# Tuning a minibinder against a Cytophagales acetyltransferase

The surface in question lies at the N-terminal end of an acetyltransferase of the isoleucine patch superfamily, from Cytophagales. It is a stretch of strands and loops that mixes hydrophobic and charged side chains, joined by a few residues from further along the chain.

Target sequence: MRKYVTIENQMYMKKIAIYGAGGLGKEVKTIIDAINQAKPVYDFLGYFDDNVRGDHVIGGLADLNRWEENIHLVIGIGAPEVKEQIISSITNSFIRYETLIHPGAEIGNGDDVQIGVGTIVTAGCILTTDIEIGKHVLLNLNTTIGHDVVIGDFCSIMPGVNLAGAVKIKKSVLIGSGANIINAVCIGERAVVGAGAVVLKNVKSHSTVVGVPAREL

Starting minibinder, 93 residues: SPNLTLDEMADIARAAIADLIDNTRAHPGYISLMKITMTLPRSEEHLLPELRRKAVAVLDEQEAKFGVRIARDISVAKTEDEANLILELKVLN

Folding the sequences together gives this model.
């Protein structure tokens, strides 16, 4: 019998926070929880928010910009222009944006699907092949993404949206819940597609379309 | 491996903790976890209090030397043949 030392179970957990403590922020927290339940990955620090108060709100934007250690951040705000404004206001080089993919999402061959930093892929999303998704995109619950789809930065694709093959979505687009976009349609930057819309034609930048078939307002 | 003195066991723990602290610096935005088990024969379990004192001294020394905090859970687990001092460490950046 001898005296000895054993070293084991060396693990590294990411410190992570959410900017935005509203409804979407709470939903993003459930993605972190689902990931951690499968395997401990994240140490959740809390929320940053300038308007919402609560025990888990650890500061506002100014506190985030003064944060003195490296942390990972995800933006829990759905409005594309508001996301863009918050991100442009974060000047602290200690902040690293995190891409979150819910374990219940189905993503095709990883080499054929590219997903930018800060993007959130929620439960039930199905991404097929040859897909390019930009930075800080929200793919909300049960969204389907056909082959050769390109999605620009800051887009928010709400629950139950179906993007057919070769659809191209420019930056900062909001696509409302349950919309259907047929193949090869291009949606211009900062456009809005109304909930439940059926989009059969290209959508101009900065316009809003609604209805079945979708028409410009 | 050779039968270790308590000081040699402490030295191994010191090196392991230093390596973990260095690796914490290499992974910005992470929290590091480690488990160190220091094993004695059951016939030598009377040495556990001294071994625990040495382990605590190493942890305090490493915190001071590197300017870090180490959250620690120190426990004892015994089998028929062995008495183990278990350090479950959370090294904070």
């Amino acid at each position: 019998m001898r005296k000895y030392v054993t070293i084991e179970n060396q693990m590294y957990m990411k410190k992570i926070a959410i900017y935005g403590a509203g409804g979407l922020g709470k939903e993003v927290k459930t993605i972190i929880d689902a990931i951690n339940q499968a395997k401990p990955v994240y140490d959740f620090l809390g929320y940053f928010d300038d308007n919402v108060r609560g025990d888990h709100v650890i500061g506002g934007l100014a506190d985030l910009n003064r944060w003195e250690e490296n942390i990972h951040l995800v933006i829990g705000i759905g409005a594309p222009e508001v996301k863009e404004q918050i991100i442009s206001s974060i000047t602290n080089s200690f902040i690293r944006y995190e891409t979150l993919i819910h374990p219940g999402a189905e993503i095709g061959n990883g080499d054929d699907v590219q997903i930018g930093v800060g993007t959130i892929v929620t439960a039930g999303c199905i991404l097929t092949t040859d897909i390019e998704i930009g930075k800080h995109v929200l793919l909300n619950l049960n969204t389907t993404i056909g082959h050769d789809v390109v999605i620009g930065d800051f887009c928010s694709i709400m629950p139950g949206v179906n993007l057919a093959g070769a659809v191209k979505i420019k930056k900062s687009v909001l696509i409302g819940s349950g919309a259907n976009i047929i193949n090869a349609v291009c949606i211009g930057e900062r456009a809005v597609v109304g909930a439940g819309a059926v989009v059969l034609k290209n959508v101009k930048s900065h316009s809003t379309v609604v209805g079945v078939p979708a028409r410009e307002l | 491996s050779p039968n270790l003195t308590l000081d040699e066991m402490a030295d191994i723990a010191r090196a392991a903790i230093a390596d973990l602290i260095d690796n914490t610096r290499a992974h910005p935005g992470y929290i590091s976890l480690m488990k160190i088990t220091m094993t004695l024969p059951r016939s030598e379990e009377h040495l556990l209090p001294e071994l625990r004192r040495k382990a605590v001294a190493v942890l305090d020394e490493q915190e001071a030397k590197f300017g870090v905090r180490i959250a620690r859970d120190i426990s004892v687990a015994k089998t028929e043949d062995e008495a183990n001092l278990i350090l479950e460490l959370k090294v904070l950046n």

All structures and binding outcomes here come from a prediction model, not from laboratory measurement. Each design adds mutations to the parent sequence, meaning the best sequence so far, and is compared with it. Residues belong to the binder unless marked as the target's.

## 1. I12→T + E44→I

In a word, the prediction for I12→T + E44→I is neutral. The first helix gains a small polar side chain, and a loop trades an acid for a hydrophobic residue. The model cannot reliably place either the starting binder or this variant on the target, so there are no contacts to compare. Neither mutation is kept.

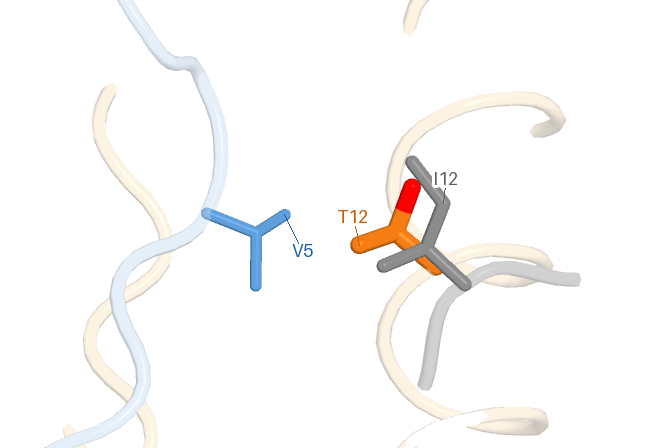
I12→T beside target V5, with the old side chain in gray, the new one in orange and target residues in blue. Here and below, any dashes link polar atoms that lie close in one sampled model; the discussion ignores those that don't recur across predictions.

## 2. I31→Y + L33→F

I31→Y + L33→F on the target: a probable wash, by the model's estimate. Both aromatic residues sit in the first strand, and this variant does settle into a defined position. Y31 forms a backbone hydrogen bond with target M13 and rests against target K15, D43 and L45, while F33 meets target M11. These plausible contacts bring no overall advantage, and the parent sequence stays.

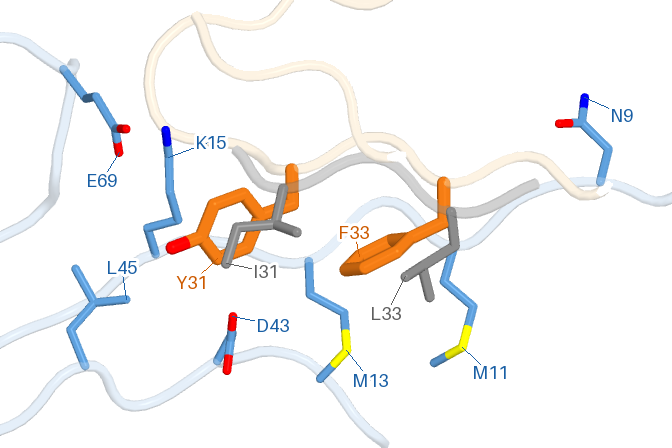
I31→Y + L33→F among target N9, M11, M13, K15, D43, L45 and E69.

## 3. L40→F + E82→Q

Against the target, the L40→F + E82→Q variant is predicted to perform on par with the parent sequence. It enlarges a hydrophobic side chain in the first strand and removes a charge from the third. Its placement is uncertain, and both mutations are dropped.

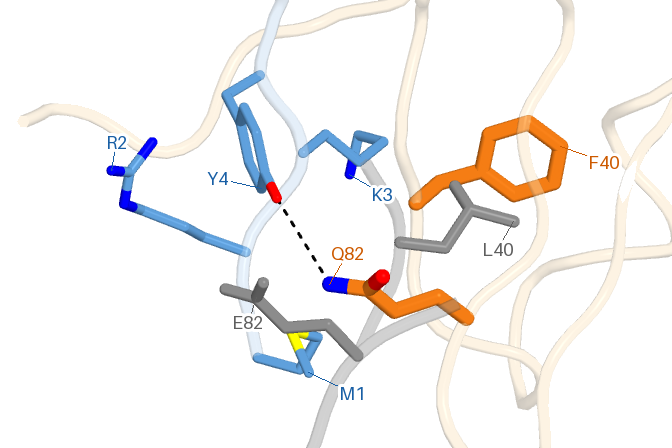
L40→F + E82→Q with target M1, R2, K3 and Y4.

## 4. M9→E + L20→S

In silico, the affinity of M9→E + L20→S matches that of the parent sequence. Two hydrophobic residues in the first helix become polar, one of them charged. No dependable binding mode emerges, and the pair is set aside.

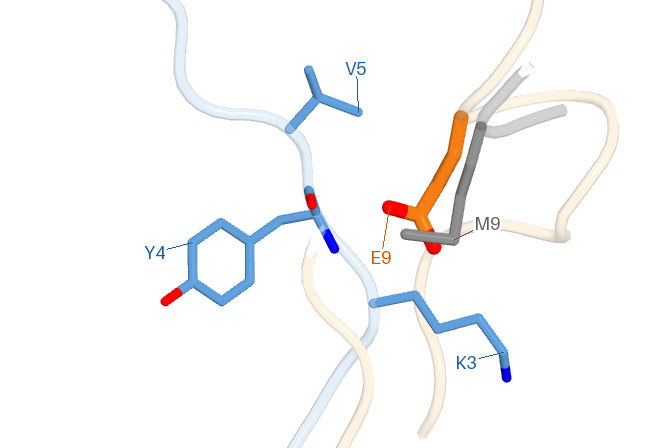
M9→E with target K3, Y4 and V5.

## 5. Y30→R

After Y30→R, the binder is expected to hold the target about as tightly as the parent sequence does. A flexible, positive side chain replaces an aromatic ring in the first strand without settling where the binder sits. Tyrosine stays.

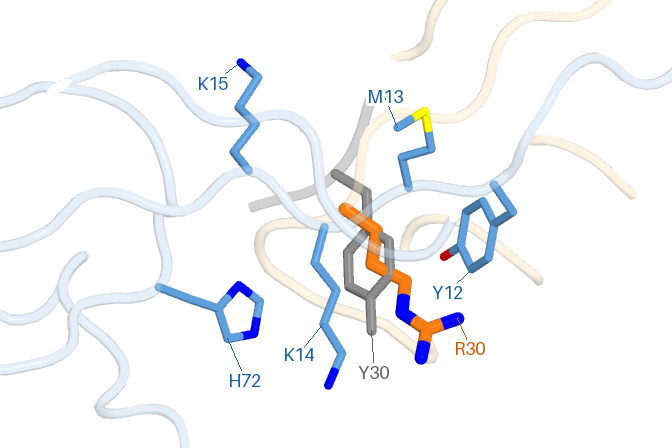
Y30→R with target Y12, M13, K14, K15 and H72.

## 6. Y30→W + T39→L

The one-word forecast for Y30→W + T39→L is worse. Both mutations add hydrophobic bulk to the first strand, and the second removes a β-branched residue, a type that generally suits strands. Without trustworthy contacts, the loss cannot be explained or assigned to either mutation. Neither is kept.

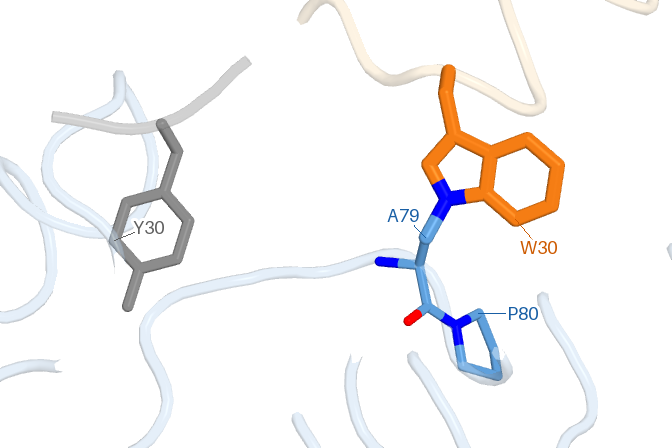
Y30→W with target A79 and P80, the old binder laid onto the new pose.

## 7. Y30→K

Y30→K on the target: probably no change in predicted binding. Like arginine, lysine puts a positive charge at this strand position and leaves the complex unresolved. Charge here seems insufficient to anchor the binder, and the parent sequence stands.

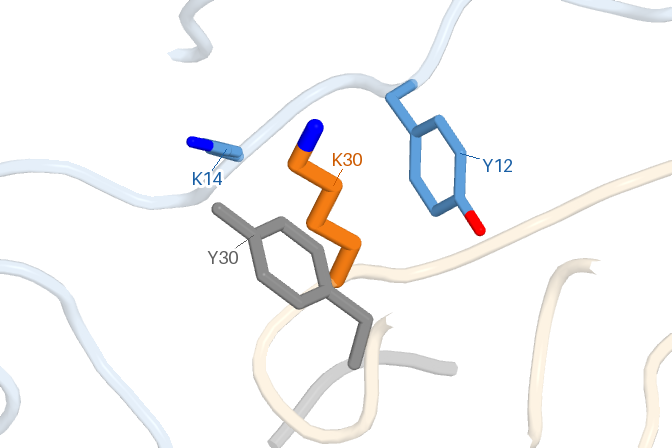
Y30→K with target Y12 and K14, the old binder laid onto the new pose.

## 8. P28→S + E44→Q

The P28→S + E44→Q variant performs level with the parent sequence in the model. With these two loop mutations, the binder takes a defined position. Q44 hydrogen-bonds to target K3, as an amide oxygen readily can, while S28 finds no consistent partner. That bond comes with no net benefit, so neither mutation carries forward.

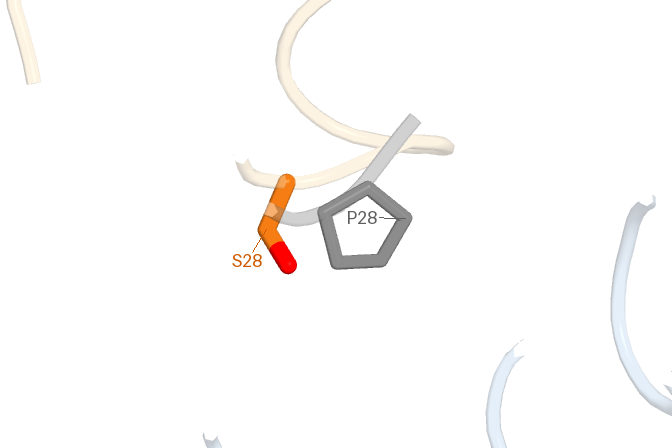
P28→S, with the old binder laid onto the new pose and no target residue near enough to draw.

## 9. S1→W + I31→M

The computed affinity of S1→W + I31→M is on par with that of the parent sequence. A large ring at the N-terminus and a flexible hydrophobic side chain in the first strand leave the binding mode uncertain. The starting design remains the parent sequence.

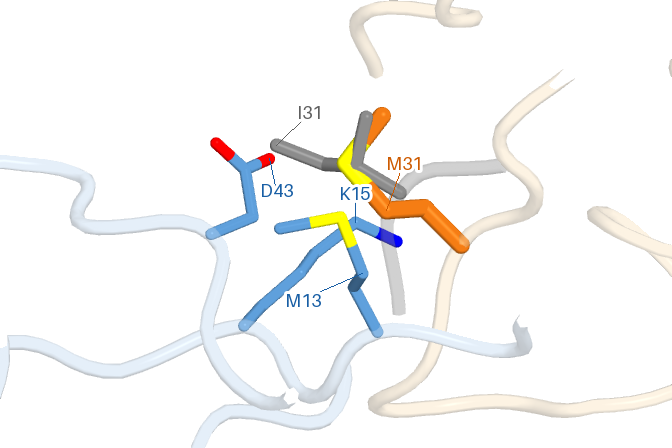
I31→M with target M13, K15 and D43.

## 10. I31→S

After I31→S, the binder is predicted to hold the target far more tightly than the parent sequence does. Where the isoleucine version has no reliable placement, S31 pairs its backbone with target M13, and it both touches and hydrogen-bonds to target D43.

A small hydroxyl group is a natural neighbor for a carboxylate, whereas isoleucine and methionine side chains have no hydrogen bond to donate. The tyrosine of design 2, tested alongside another mutation, makes the same backbone pairing but lacks the bond to target D43. The likely lesson is that this strand position needs a donor with a short reach. I31→S enters the parent sequence.

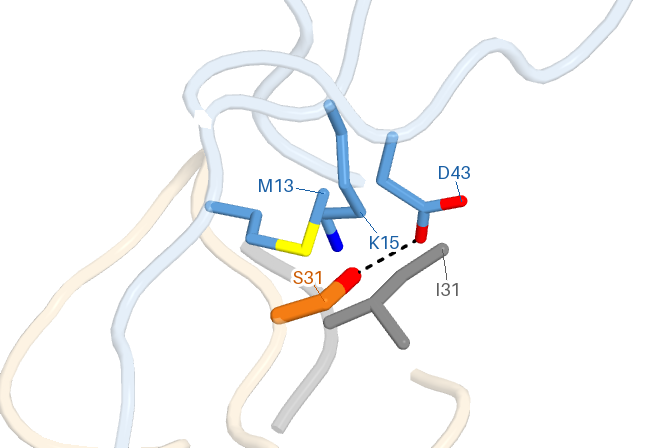
I31→S with target M13, K15 and D43.

## 11. Y30→W

Summed up in a word, the modelled effect of Y30→W is worse. Tyrosine lies against target Y12, M13 and K14, and tryptophan meets the same residues. Next door, however, S31 shifts its packing from target D43 to target K15. The larger ring may nudge the strand out of its preferred fit. Y30 is retained.

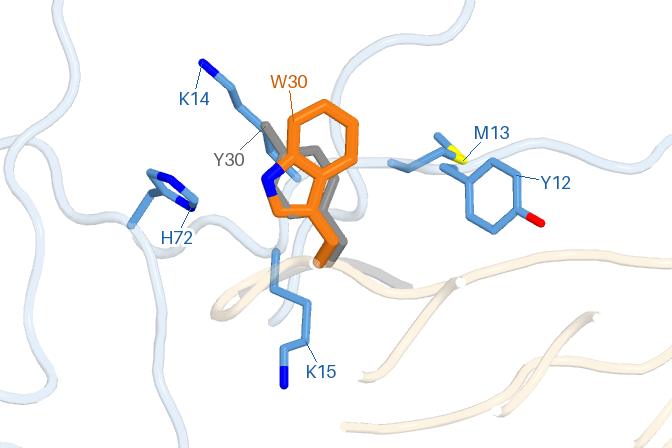
Y30→W with target Y12, M13, K14, K15 and H72.

## 12. D81→E

D81→E on the target: a probable wash in the prediction. This loop residue keeps its charge and grows by one methylene group. Aspartate rests against target M1, whereas glutamate only grazes it, which suggests that the contact matters little. The parent sequence is unchanged.

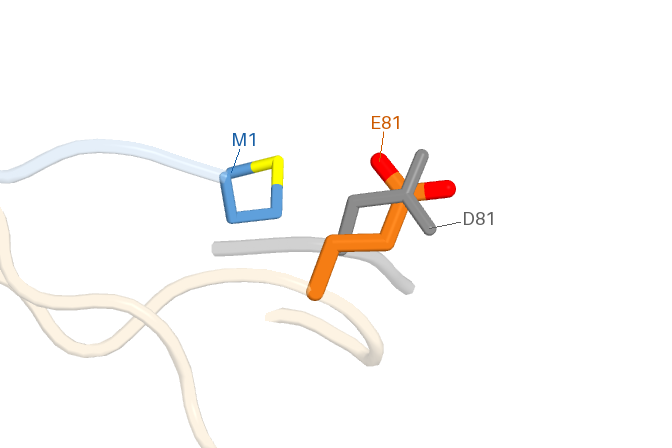
D81→E with target M1.

## 13. L6→I + I12→V

Against the target, L6→I + I12→V is predicted to do about as well as the parent sequence. In the first helix, position 6 nearly loses touch with target K3, while the shorter V12 still reaches target V5. M9 gains contact with target Y4 as L4 loses its packing against target K3 and Y4. The region appears to tolerate modest hydrophobic rearrangement, but neither mutation is adopted.

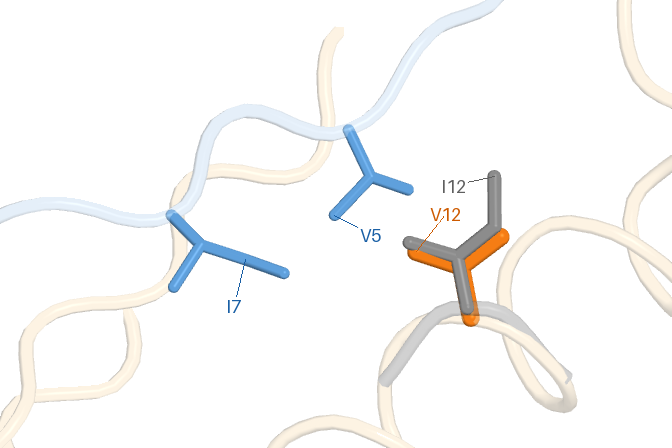
I12→V with target V5 and I7.

## 14. M34→R + D81→E

In silico, the affinity of M34→R + D81→E improves over that of the parent sequence. M34, in the first strand, lies against target I7. Arginine preserves that contact, adds packing against target Q10, and hydrogen-bonds to target Q10 and the backbone of target E8. Its long stem and polar tip suit a spot where a hydrophobic strand residue adjoins a polar loop.

Elsewhere, K35 gains a salt bridge with target E8, I12 reaches target I7, and S1 leans on target R2. E81 again only grazes target M1. Because D81→E alone is neutral in design 12, M34→R probably supplies the gain. Both carry forward.

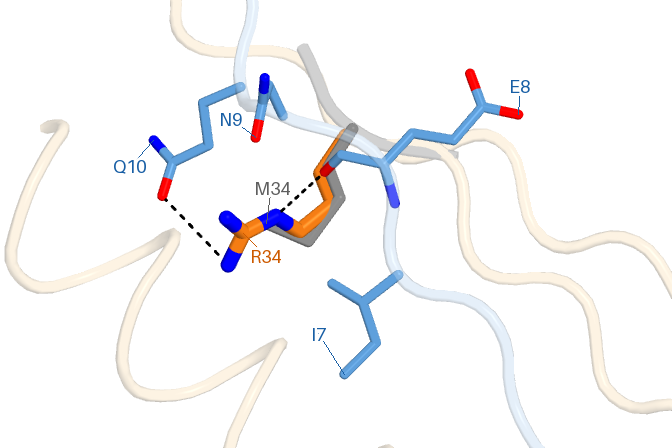
M34→R with target I7, E8, N9 and Q10.

## 15. S32→V + D73→G

After S32→V + D73→G, the modelled binder grips the target more tightly than the parent sequence does. S32 contacts target Y12, and valine extends that packing to target Q10. Being β-branched, valine may also steady the first strand. Position 73, in the second strand, has no lasting target contact before or after, and S1 loses its hydrogen bond and packing with target R2.

Valine offers the more visible explanation, but neither mutation is tested alone, and glycine could act indirectly. Both join the parent sequence.

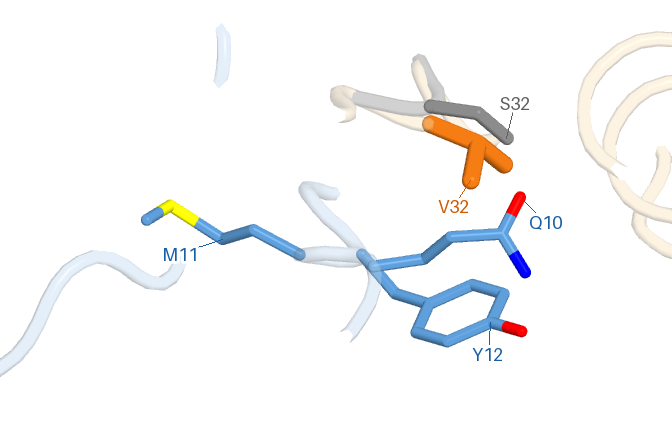
S32→V with target Q10, M11 and Y12.

## 16. K35→L + T37→I

In brief, the prediction for K35→L + T37→I is far worse. In the parent sequence, K35 engages target E8 through backbone pairing, packing and a salt bridge, while T37 pairs its backbone with target T6. The variant can no longer be placed reliably at all. Leucine cannot form the salt bridge, and two hydrophobic replacements may fit poorly opposite these polar residues, though their separate effects are unknown. Both are discarded.

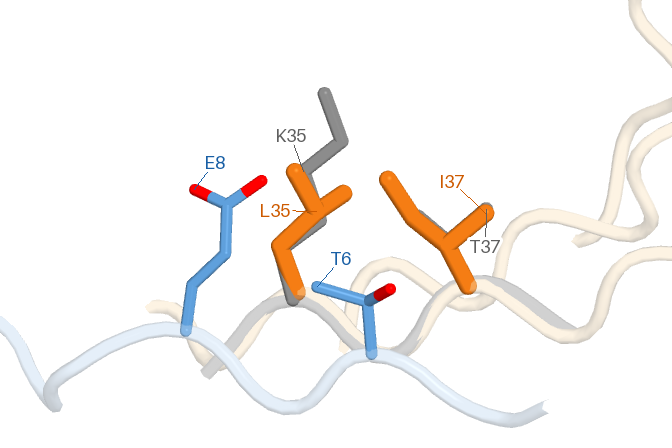
K35→L + T37→I with target T6 and E8, the variant laid onto the earlier design's pose.

## 17. G29→Q

G29→Q on the target: a large predicted impairment. This loop residue keeps its backbone hydrogen bond with target K15, and the new side chain meets target N70 and H72. P28 gains a backbone hydrogen bond to target K15 and L33 gains packing against target M11, while L4 loses packing against target K3.

These mostly added contacts do not explain the decline. One possibility is that the turn into the first strand needs glycine's small size or backbone freedom. G29 stays.

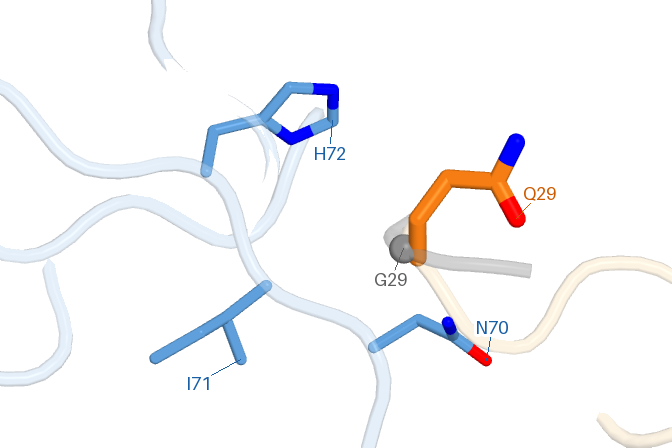
G29→Q with target N70, I71 and H72.

## 18. P28→S + T39→Y

Against the target, P28→S + T39→Y is predicted to perform far worse than the parent sequence. Beforehand, P28 touches target N70, and T39 both pairs with the backbone of target Y4 and nestles against it. Afterward, the model finds no dependable binding mode.

Serine may loosen the loop, or tyrosine may crowd the strand pairing. P28→S also appears in the neutral design 8, but with a different partner mutation and parent sequence, so that result does not clear it. Neither is kept.

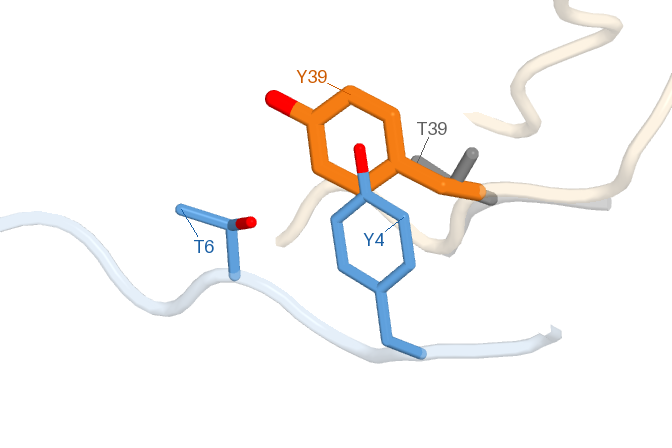
T39→Y with target Y4 and T6, the variant laid onto the earlier design's pose.

## The resulting binder

The best sequence is design 15, which carries I31→S + S32→V + M34→R + D73→G + D81→E. It is predicted to bind far better than the starting design, with a confidently modelled interface.

Final sequence: SPNLTLDEMADIARAAIADLIDNTRAHPGYSVLRKITMTLPRSEEHLLPELRRKAVAVLDEQEAKFGVRIARGISVAKTEEEANLILELKVLN

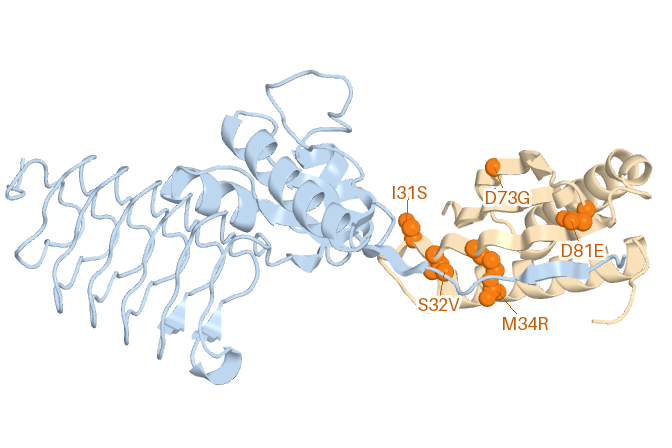
The whole final complex, with the target in pale blue, the binder in pale orange and side chains that differ from the start as orange spheres.

## What this target wants from a binder

The predictions favor a strand and its preceding loop laid along the target's N-terminal segment. Backbone hydrogen bonds join G29, S31, L33, K35, T37 and T39 to target K15, M13, M11, E8, T6 and Y4, respectively. The first helix adds hydrophobic cover over target V5 and I7 through M9, I12 and A16, while D19 and N23 hydrogen-bond to target Q10. Salt bridges link E44 to target K3 and K90 to target D43.

The clearest predicted preference is for a small hydrogen-bond donor at position 31, facing target D43. Position 34 favors a long side chain with a polar tip, able to cover target I7 and reach the adjoining loop. A compact hydrophobic residue at 32 fits against target Q10 and Y12, although the evidence for it is shared with D73→G.

The predictions argue against enlarging G29 to glutamine or Y30 to tryptophan, making K35 and T37 hydrophobic together, and combining P28→S with T39→Y. They favor keeping glycine at 29, tyrosine at 30, lysine opposite target E8 and compact threonines along the paired strand.